# Mutating a nanobody against small ribosomal subunit protein bS20

The target was small ribosomal subunit protein bS20 from Bacteria candidate phyla.

Target sequence: MPIKDAGKKDVRQNERRQVRNLRKKRELHDLIQDFDNAIKDEKFAEAEQMLPTIQKKLDKASNSFLKRGRAQRKVSRLNKRLNTAKASA

Starting nanobody, numbered sequentially along the chain: QVQLVESGGGLVQAGGSLRLSCAASGSFFSEYDVGWYRQAPGKQRELVAAIDDEGKTEYADSVKGRFTLSRDNAKNTVYLQMNSLKPEDTAVYYCNVGDFIDYWGQGTQVTVSS

Backbone model:
Amino acid sequence: MPIKDAGKKDVRQNERRQVRNLRKKRELHDLIQDFDNAIKDEKFAEAEQMLPTIQKKLDKASNSFLKRGRAQRKVSRLNKRLNTAKASA
Amino acid sequence: QVQLVESGGGLVQAGGSLRLSCAASGSFFSEYDVGWYRQAPGKQRELVAAIDDEGKTEYADSVKGRFTLSRDNAKNTVYLQMNSLKPEDTAVYYCNVGDFIDYWGQGTQVTVSS
């Protein structure tokens, strides 16, 4: 969901914040992709070991560019993906 | 990696209607924010309508009451029903899907003639 700019005089600060947030978003995306790939390859121990790191970064994002509810839903969904995949294996 | 396929664009007279569709590949579509942006020549891409993972919708003021966004998570598809079309709605419409990284469609042209 794109964020609307706050005002004309803060445009440059918003642009720097957007760049830093994009780096964090990309980092989270890559970690979650690695997690999903580990699950796809049935490497469930590796996937489980990734969760604390992903959760920590989601918690930090919830103080910045991500609403806390969304961060908590994402953690819950990732745990569910792992548990469901382990049960189906 | 999400691939998006847009359809439903075209030429329509003012006052008419079009329905845009965007089908997404991949798993976990229901967890994504989904929406439509548009870009007219010489203008910046602007949000038209979006729906988040909880079903909350957002519309640009210029389209409220005329456009309706919906999603079908079983079909990995989002729809934009565009009614009462105006010439100023003429633009390339882009589907956008994402969680942290945005994925974009190639765009579909909507042209509203007077």

All structures and binding outcomes described here were predicted computationally, and none was measured.

## Variant 1: F100A

If F100A was made in CDR3, the nanobody was predicted to bind far worse than the incumbent, here the starting design. Phe100 had nestled against the target's Lys25, Leu28, Ile32, Leu58, Leu66 and Lys74, a patch of hydrophobic side chains and lysine stems. With alanine, no reliable binding pose emerged, suggesting that the ring anchored the complex.

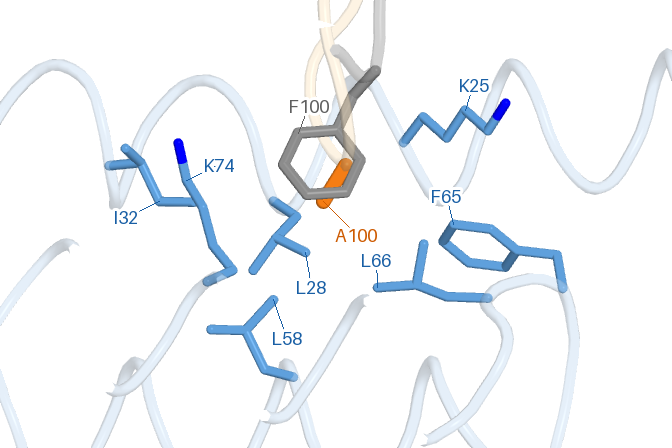
F100A beside target Lys25, Leu28, Ile32, Leu58, Phe65, Leu66 and Lys74, with the old side chain in gray, the new one in orange and target residues in blue. The close-ups each come from a single predicted structure, whose polar contacts are dashed; the discussion ignores those that don't recur across predictions.

## Variant 2: F100Y

Under F100Y, the predicted interface became weaker than the incumbent's. Tyrosine kept most of the phenylalanine's contacts but lost the target's Leu58. Its polar hydroxyl probably sat poorly in this greasy patch, and Phe100 was retained.

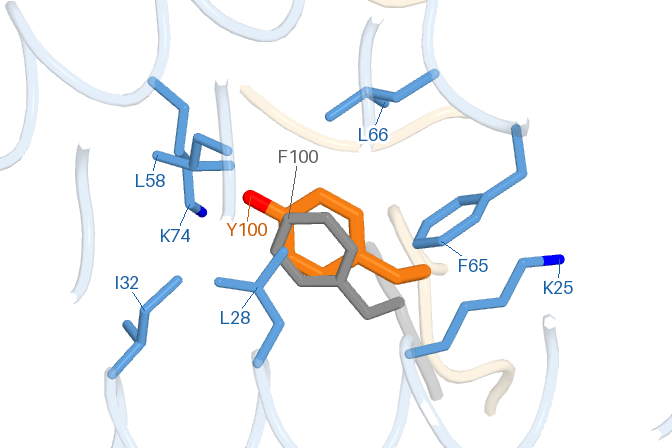
F100Y with target Lys25, Leu28, Ile32, Leu58, Phe65, Leu66 and Lys74.

## Variant 3: I101T

In terms of predicted binding, I101T made the nanobody far inferior to the incumbent. Ile101 in CDR3 had rested on the target's helical Arg26 and His29, whereas the threonine variant had no dependable pose. Threonine is also branched, but smaller and polar, so it probably could not supply the same nonpolar fit.

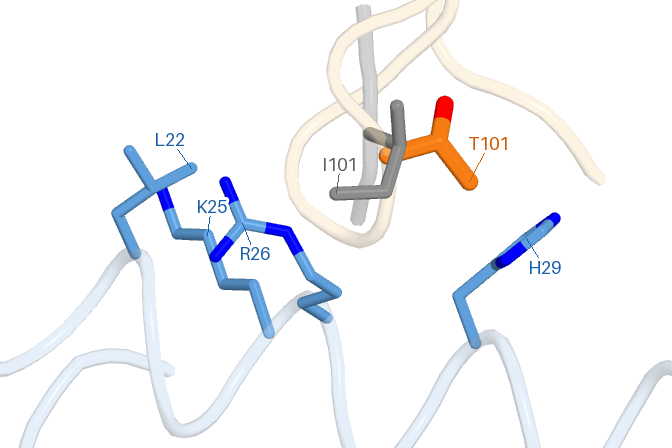
I101T with target Leu22, Lys25, Arg26 and His29.

## Variant 4: Y32K and E54Q

Next to the incumbent, the variant carrying Y32K and E54Q was predicted to bind better, and both mutations were carried forward. Position 32 in CDR1 only grazed the target's Arg70, before and after. In CDR2, Gln54 still lay against the target's Arg73, with a hydrogen bond replacing the glutamate's salt bridge. This comparison alone could not divide the credit between them.

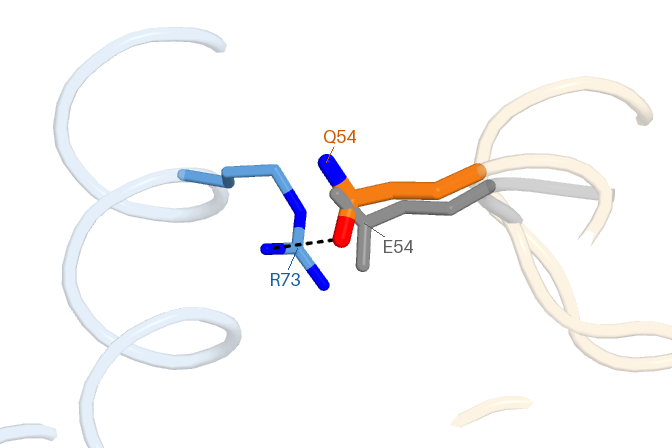
E54Q with target Arg73.

## Variant 5: K32Y

If K32Y restored the original tyrosine, the nanobody was expected to bind worse than the new incumbent. Either residue merely brushed the target's Arg70, and the reversion even recovered a hydrogen bond from the binder's Tyr103 to the target's His29. Lys32 therefore appeared to contribute when paired with Gln54, although the contacts did not explain how. It stayed.

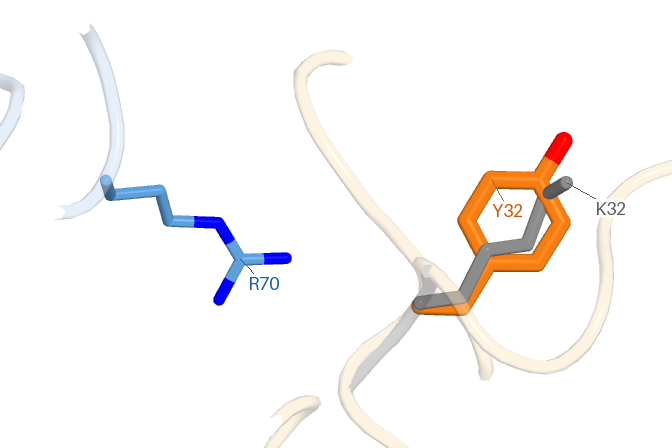
K32Y with target Arg70.

## Variant 6: Q54Y and Y103N

Under Q54Y and Y103N, the modelled interface became far weaker, and the incumbent stood. Tyr54 leaned on the target's Arg73 without the glutamine's hydrogen bond, while Asn103 in CDR3 gave up the tyrosine's faint contact with the target's His29.

The binder's Glu31 also lost its backbone hydrogen bond to target Arg70 and its salt bridge to Lys74. New contacts, from binder Asp99 to target Arg70 and binder Ile101 to target Lys25, apparently did not compensate. Neither mutation could be blamed individually.

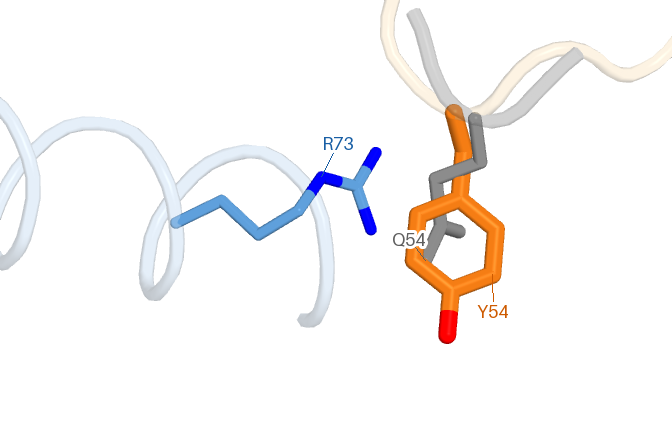
Q54Y with target Arg73.

## Variant 7: E31R

For target binding, E31R was predicted to leave the nanobody far inferior to the incumbent. Glu31 in CDR1 had formed salt bridges with the target's Lys74 and Arg81, lain against Arg77 and hydrogen-bonded through its backbone to Arg70. The arginine variant found no convincing pose, most likely because it pushed a positive charge against an already positive helix face.

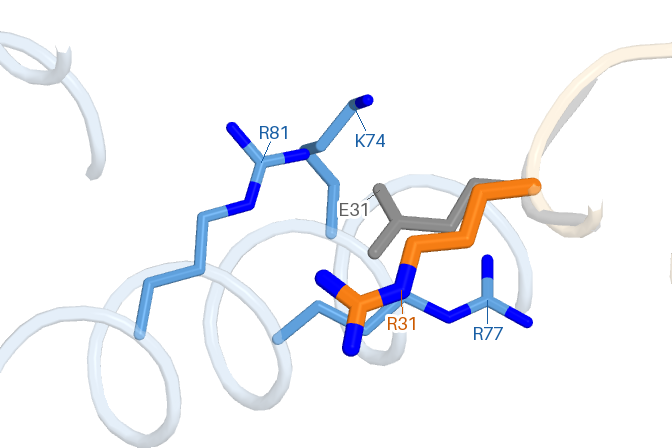
E31R, laid onto the earlier design's pose, with target Lys74, Arg77 and Arg81.

## Variant 8: D53V

Compared with the incumbent, the D53V variant was expected to bind far worse. Asp53 in CDR2 had made salt bridges with the target's Arg73 and Arg77, a helical turn apart. Valine offers these arginines neither charge nor side-chain hydrogen bonds, which plausibly explained why the complex could no longer be modelled with confidence.

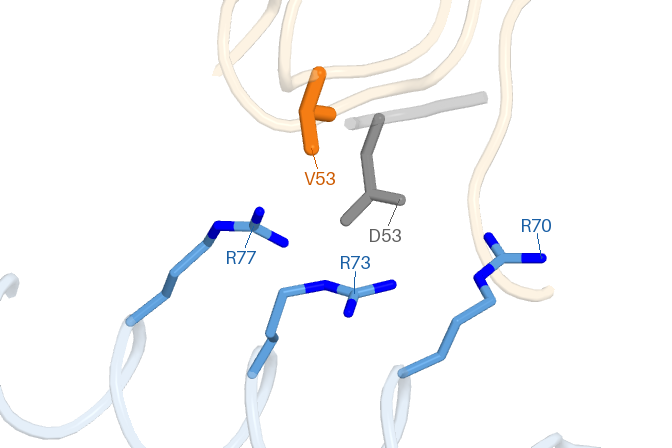
D53V with target Arg70, Arg73 and Arg77.

## Variant 9: F100V

If F100V was introduced, predicted binding was worse than the incumbent's. Valine reached only the target's Lys25 and Leu28, losing the ring's contacts with Ile32, Leu58, Phe65, Leu66 and Lys74. The binder's Ile101 picked up target Lys25, and its Tyr103 hydrogen-bonded to target His29, but Phe100 remained preferable. Hydrophobicity without enough reach seemed insufficient here.

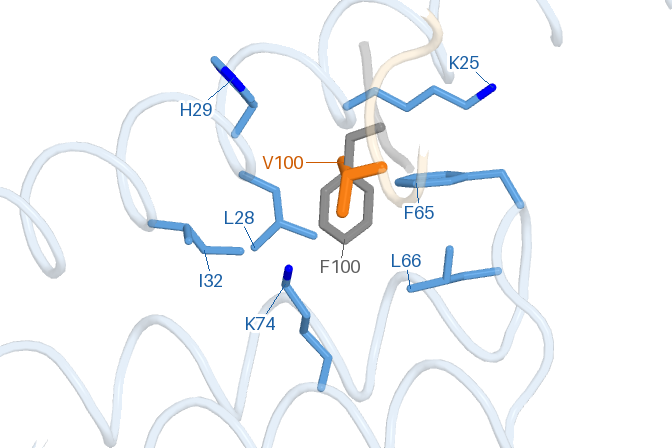
F100V with target Lys25, Leu28, His29, Ile32, Phe65, Leu66 and Lys74.

## Variant 10: D99E

Under D99E, the computed interface became stronger, and this variant became the incumbent. Asp99 in CDR3 had formed a salt bridge with the target's Lys74. Glutamate preserved it and also packed against that lysine, while the binder's Phe100 lost its own contact there. The extra methylene probably let a single side chain satisfy both the lysine's charged tip and its nonpolar stem.

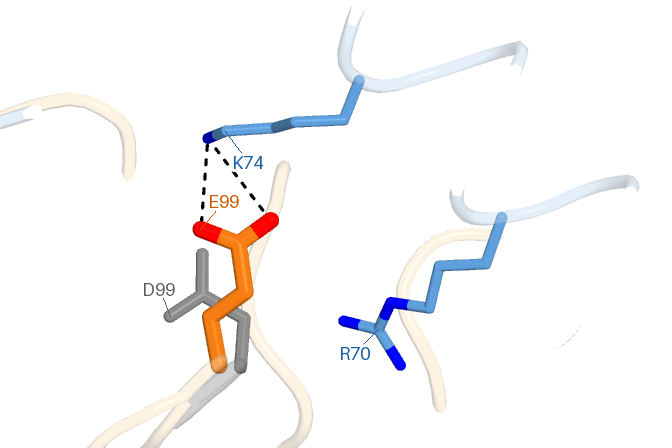
D99E with target Arg70 and Lys74.

## Variant 11: E31D and F100L

In predicted binding, E31D with F100L made the nanobody far inferior to the incumbent. Asp31 formed salt bridges with the target's Lys74, Arg77 and Arg81, but lacked the backbone hydrogen bond to Arg70 and the packing on Arg77. Leu100 kept the target's Leu28 and added His29, while losing Lys25, Ile32, Leu58 and Leu66.

Elsewhere, the binder's Phe28, Asp53 and Ile101 gained contacts with the target's Asp36, Arg70 and Lys25, respectively. Harm from losing the ring would fit the earlier results at position 100, but the paired mutations could not be judged separately.

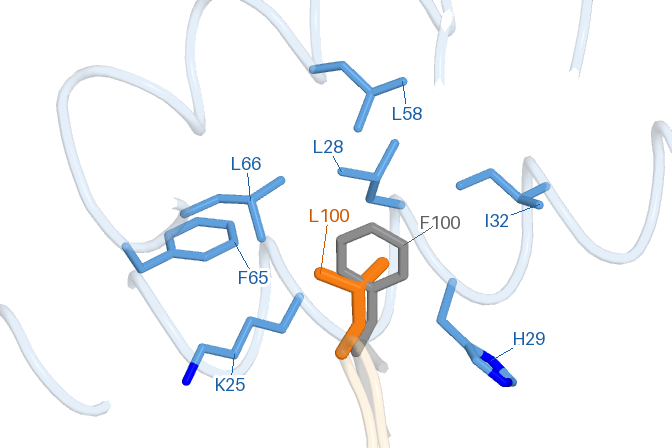
F100L with target Lys25, Leu28, His29, Ile32, Leu58, Phe65 and Leu66.

## Variant 12: I101Y

Beside the incumbent, the I101Y variant was predicted to bind far worse. Tyrosine left the target's Arg26 and His29 and settled on Leu22. The binder's Asp53 and Glu99 gained salt bridges to target Arg70, and its Phe100 regained target Lys74, without rescuing the variant. Taken with the threonine result, this suggested that the site preferred a medium-sized aliphatic side chain, so Ile101 stayed.

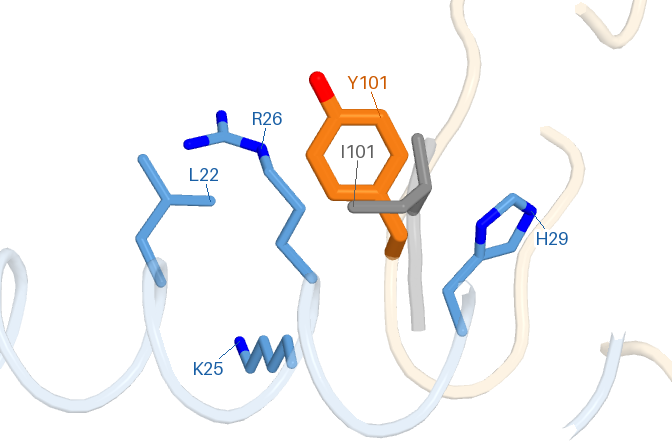
I101Y with target Leu22, Lys25, Arg26 and His29.

## Variant 13: G98F and E99V

If G98F and E99V were made together in CDR3, the nanobody was expected to bind far worse than the incumbent. Gly98 had no lasting target contact, and phenylalanine only skimmed the target's Lys25. Val99 lost the salt bridge and packing with the target's Lys74 and hardly reached Arg70, although the binder's Asp53 gained a salt bridge to that arginine. The missing charge, a loop distorted by replacing glycine, or both could have been responsible.

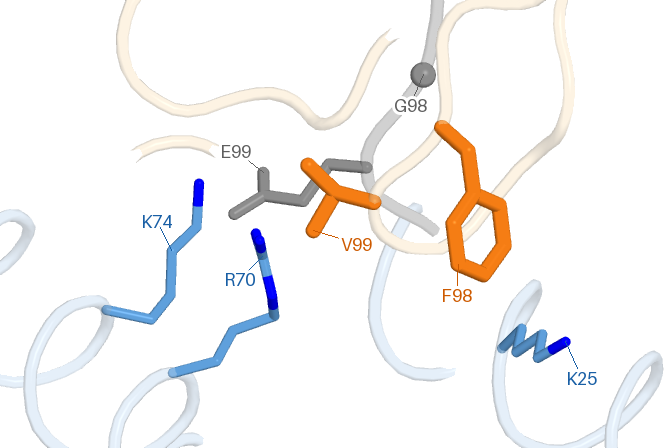
G98F and E99V with target Lys25, Arg70 and Lys74.

## Variant 14: F28Y

Under F28Y, the predicted interface became neither clearly stronger nor weaker, so the incumbent kept Phe28. Both rings at this CDR1 position lay against the target's Arg81. Aromatic faces pair well with arginine, and the added hydroxyl seemed to matter little here.

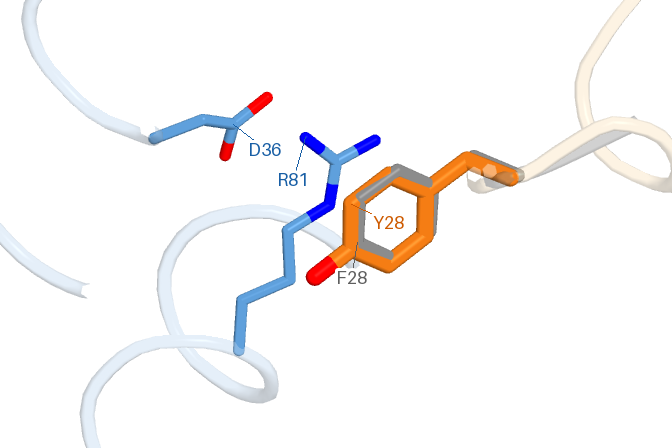
F28Y with target Asp36 and Arg81.

## Variant 15: E58N

In terms of modelled binding, E58N put the nanobody roughly on par with the incumbent and was not adopted. Neither glutamate nor asparagine at this CDR2 position held a steady contact with the target. The negative charge was presumably too remote from the basic surface to matter much.

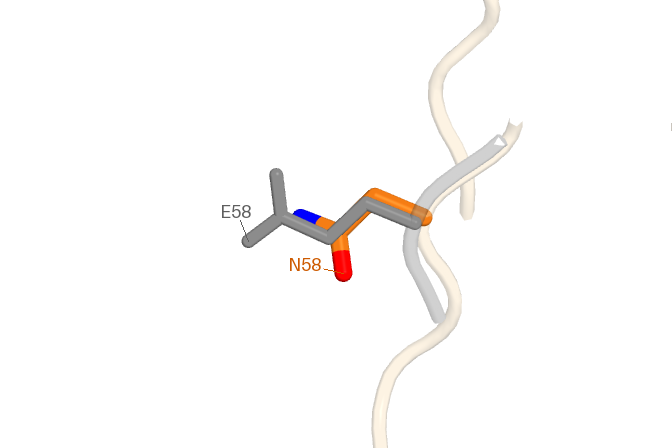
E58N, with no target residue close enough to be drawn.

## Variant 16: V34A

Next to the incumbent, the V34A variant was predicted to bind better and took its place. Neither valine nor alanine at this CDR1 position touched the target consistently, so contacts did not account for the gain. A smaller side chain may have subtly changed how the loop sat on the nanobody's core.

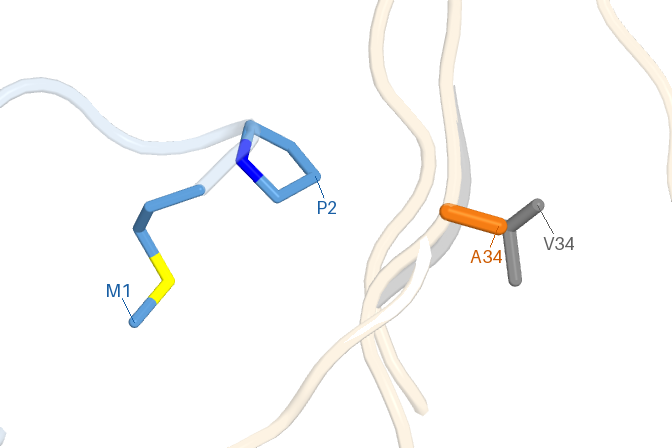
V34A with target Met1 and Pro2.

## The resulting design

The best design carried Y32K, V34A, E54Q and D99E. It had a confidently modelled interface and was predicted to bind far better than the starting nanobody.

Final sequence: QVQLVESGGGLVQAGGSLRLSCAASGSFFSEKDAGWYRQAPGKQRELVAAIDDQGKTEYADSVKGRFTLSRDNAKNTVYLQMNSLKPEDTAVYYCNVGEFIDYWGQGTQVTVSS

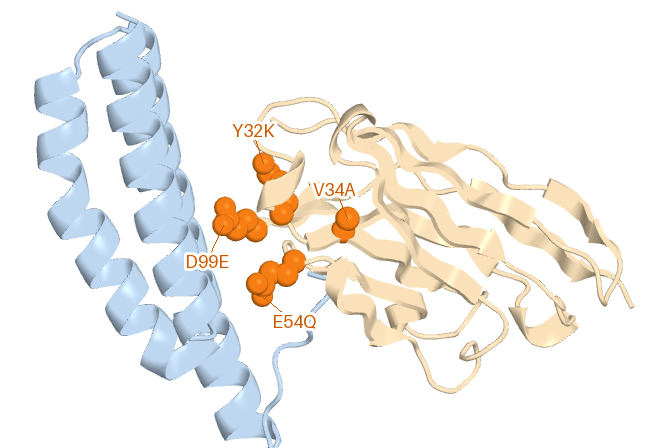
The whole final complex, with the target in pale blue, the binder in pale orange and side chains that differ from the start as orange spheres.

## What bS20 wants from a binder

The predictions favored a hydrophobic anchor in CDR3. Binder Phe100 covered the target's Lys25, Leu28, Ile32, Leu58 and Leu66, while binder Ile101 rested on target Arg26 and His29. Smaller side chains or tyrosine were disfavored at both positions.

They also favored well-placed acids along the target's basic helix. Binder Glu31 paired with target Lys74 and Arg81, binder Asp53 with target Arg73 and Arg77, and binder Glu99, preferred over aspartate, with target Lys74. The binder's Asp33 bridged to target Arg70 but was never varied. Reversing the charge at binder position 31 or removing it at 53 was strongly disfavored.

More negative charge was not always needed: neutral Gln54 served against target Arg73, and Glu58 was dispensable. Binder position 28 accepted phenylalanine or tyrosine, and Lys32 and Ala34 were favored despite little or no target contact. Above all, the predictions argued against giving up the CDR3 anchor or the central acids, even when new contacts appeared elsewhere.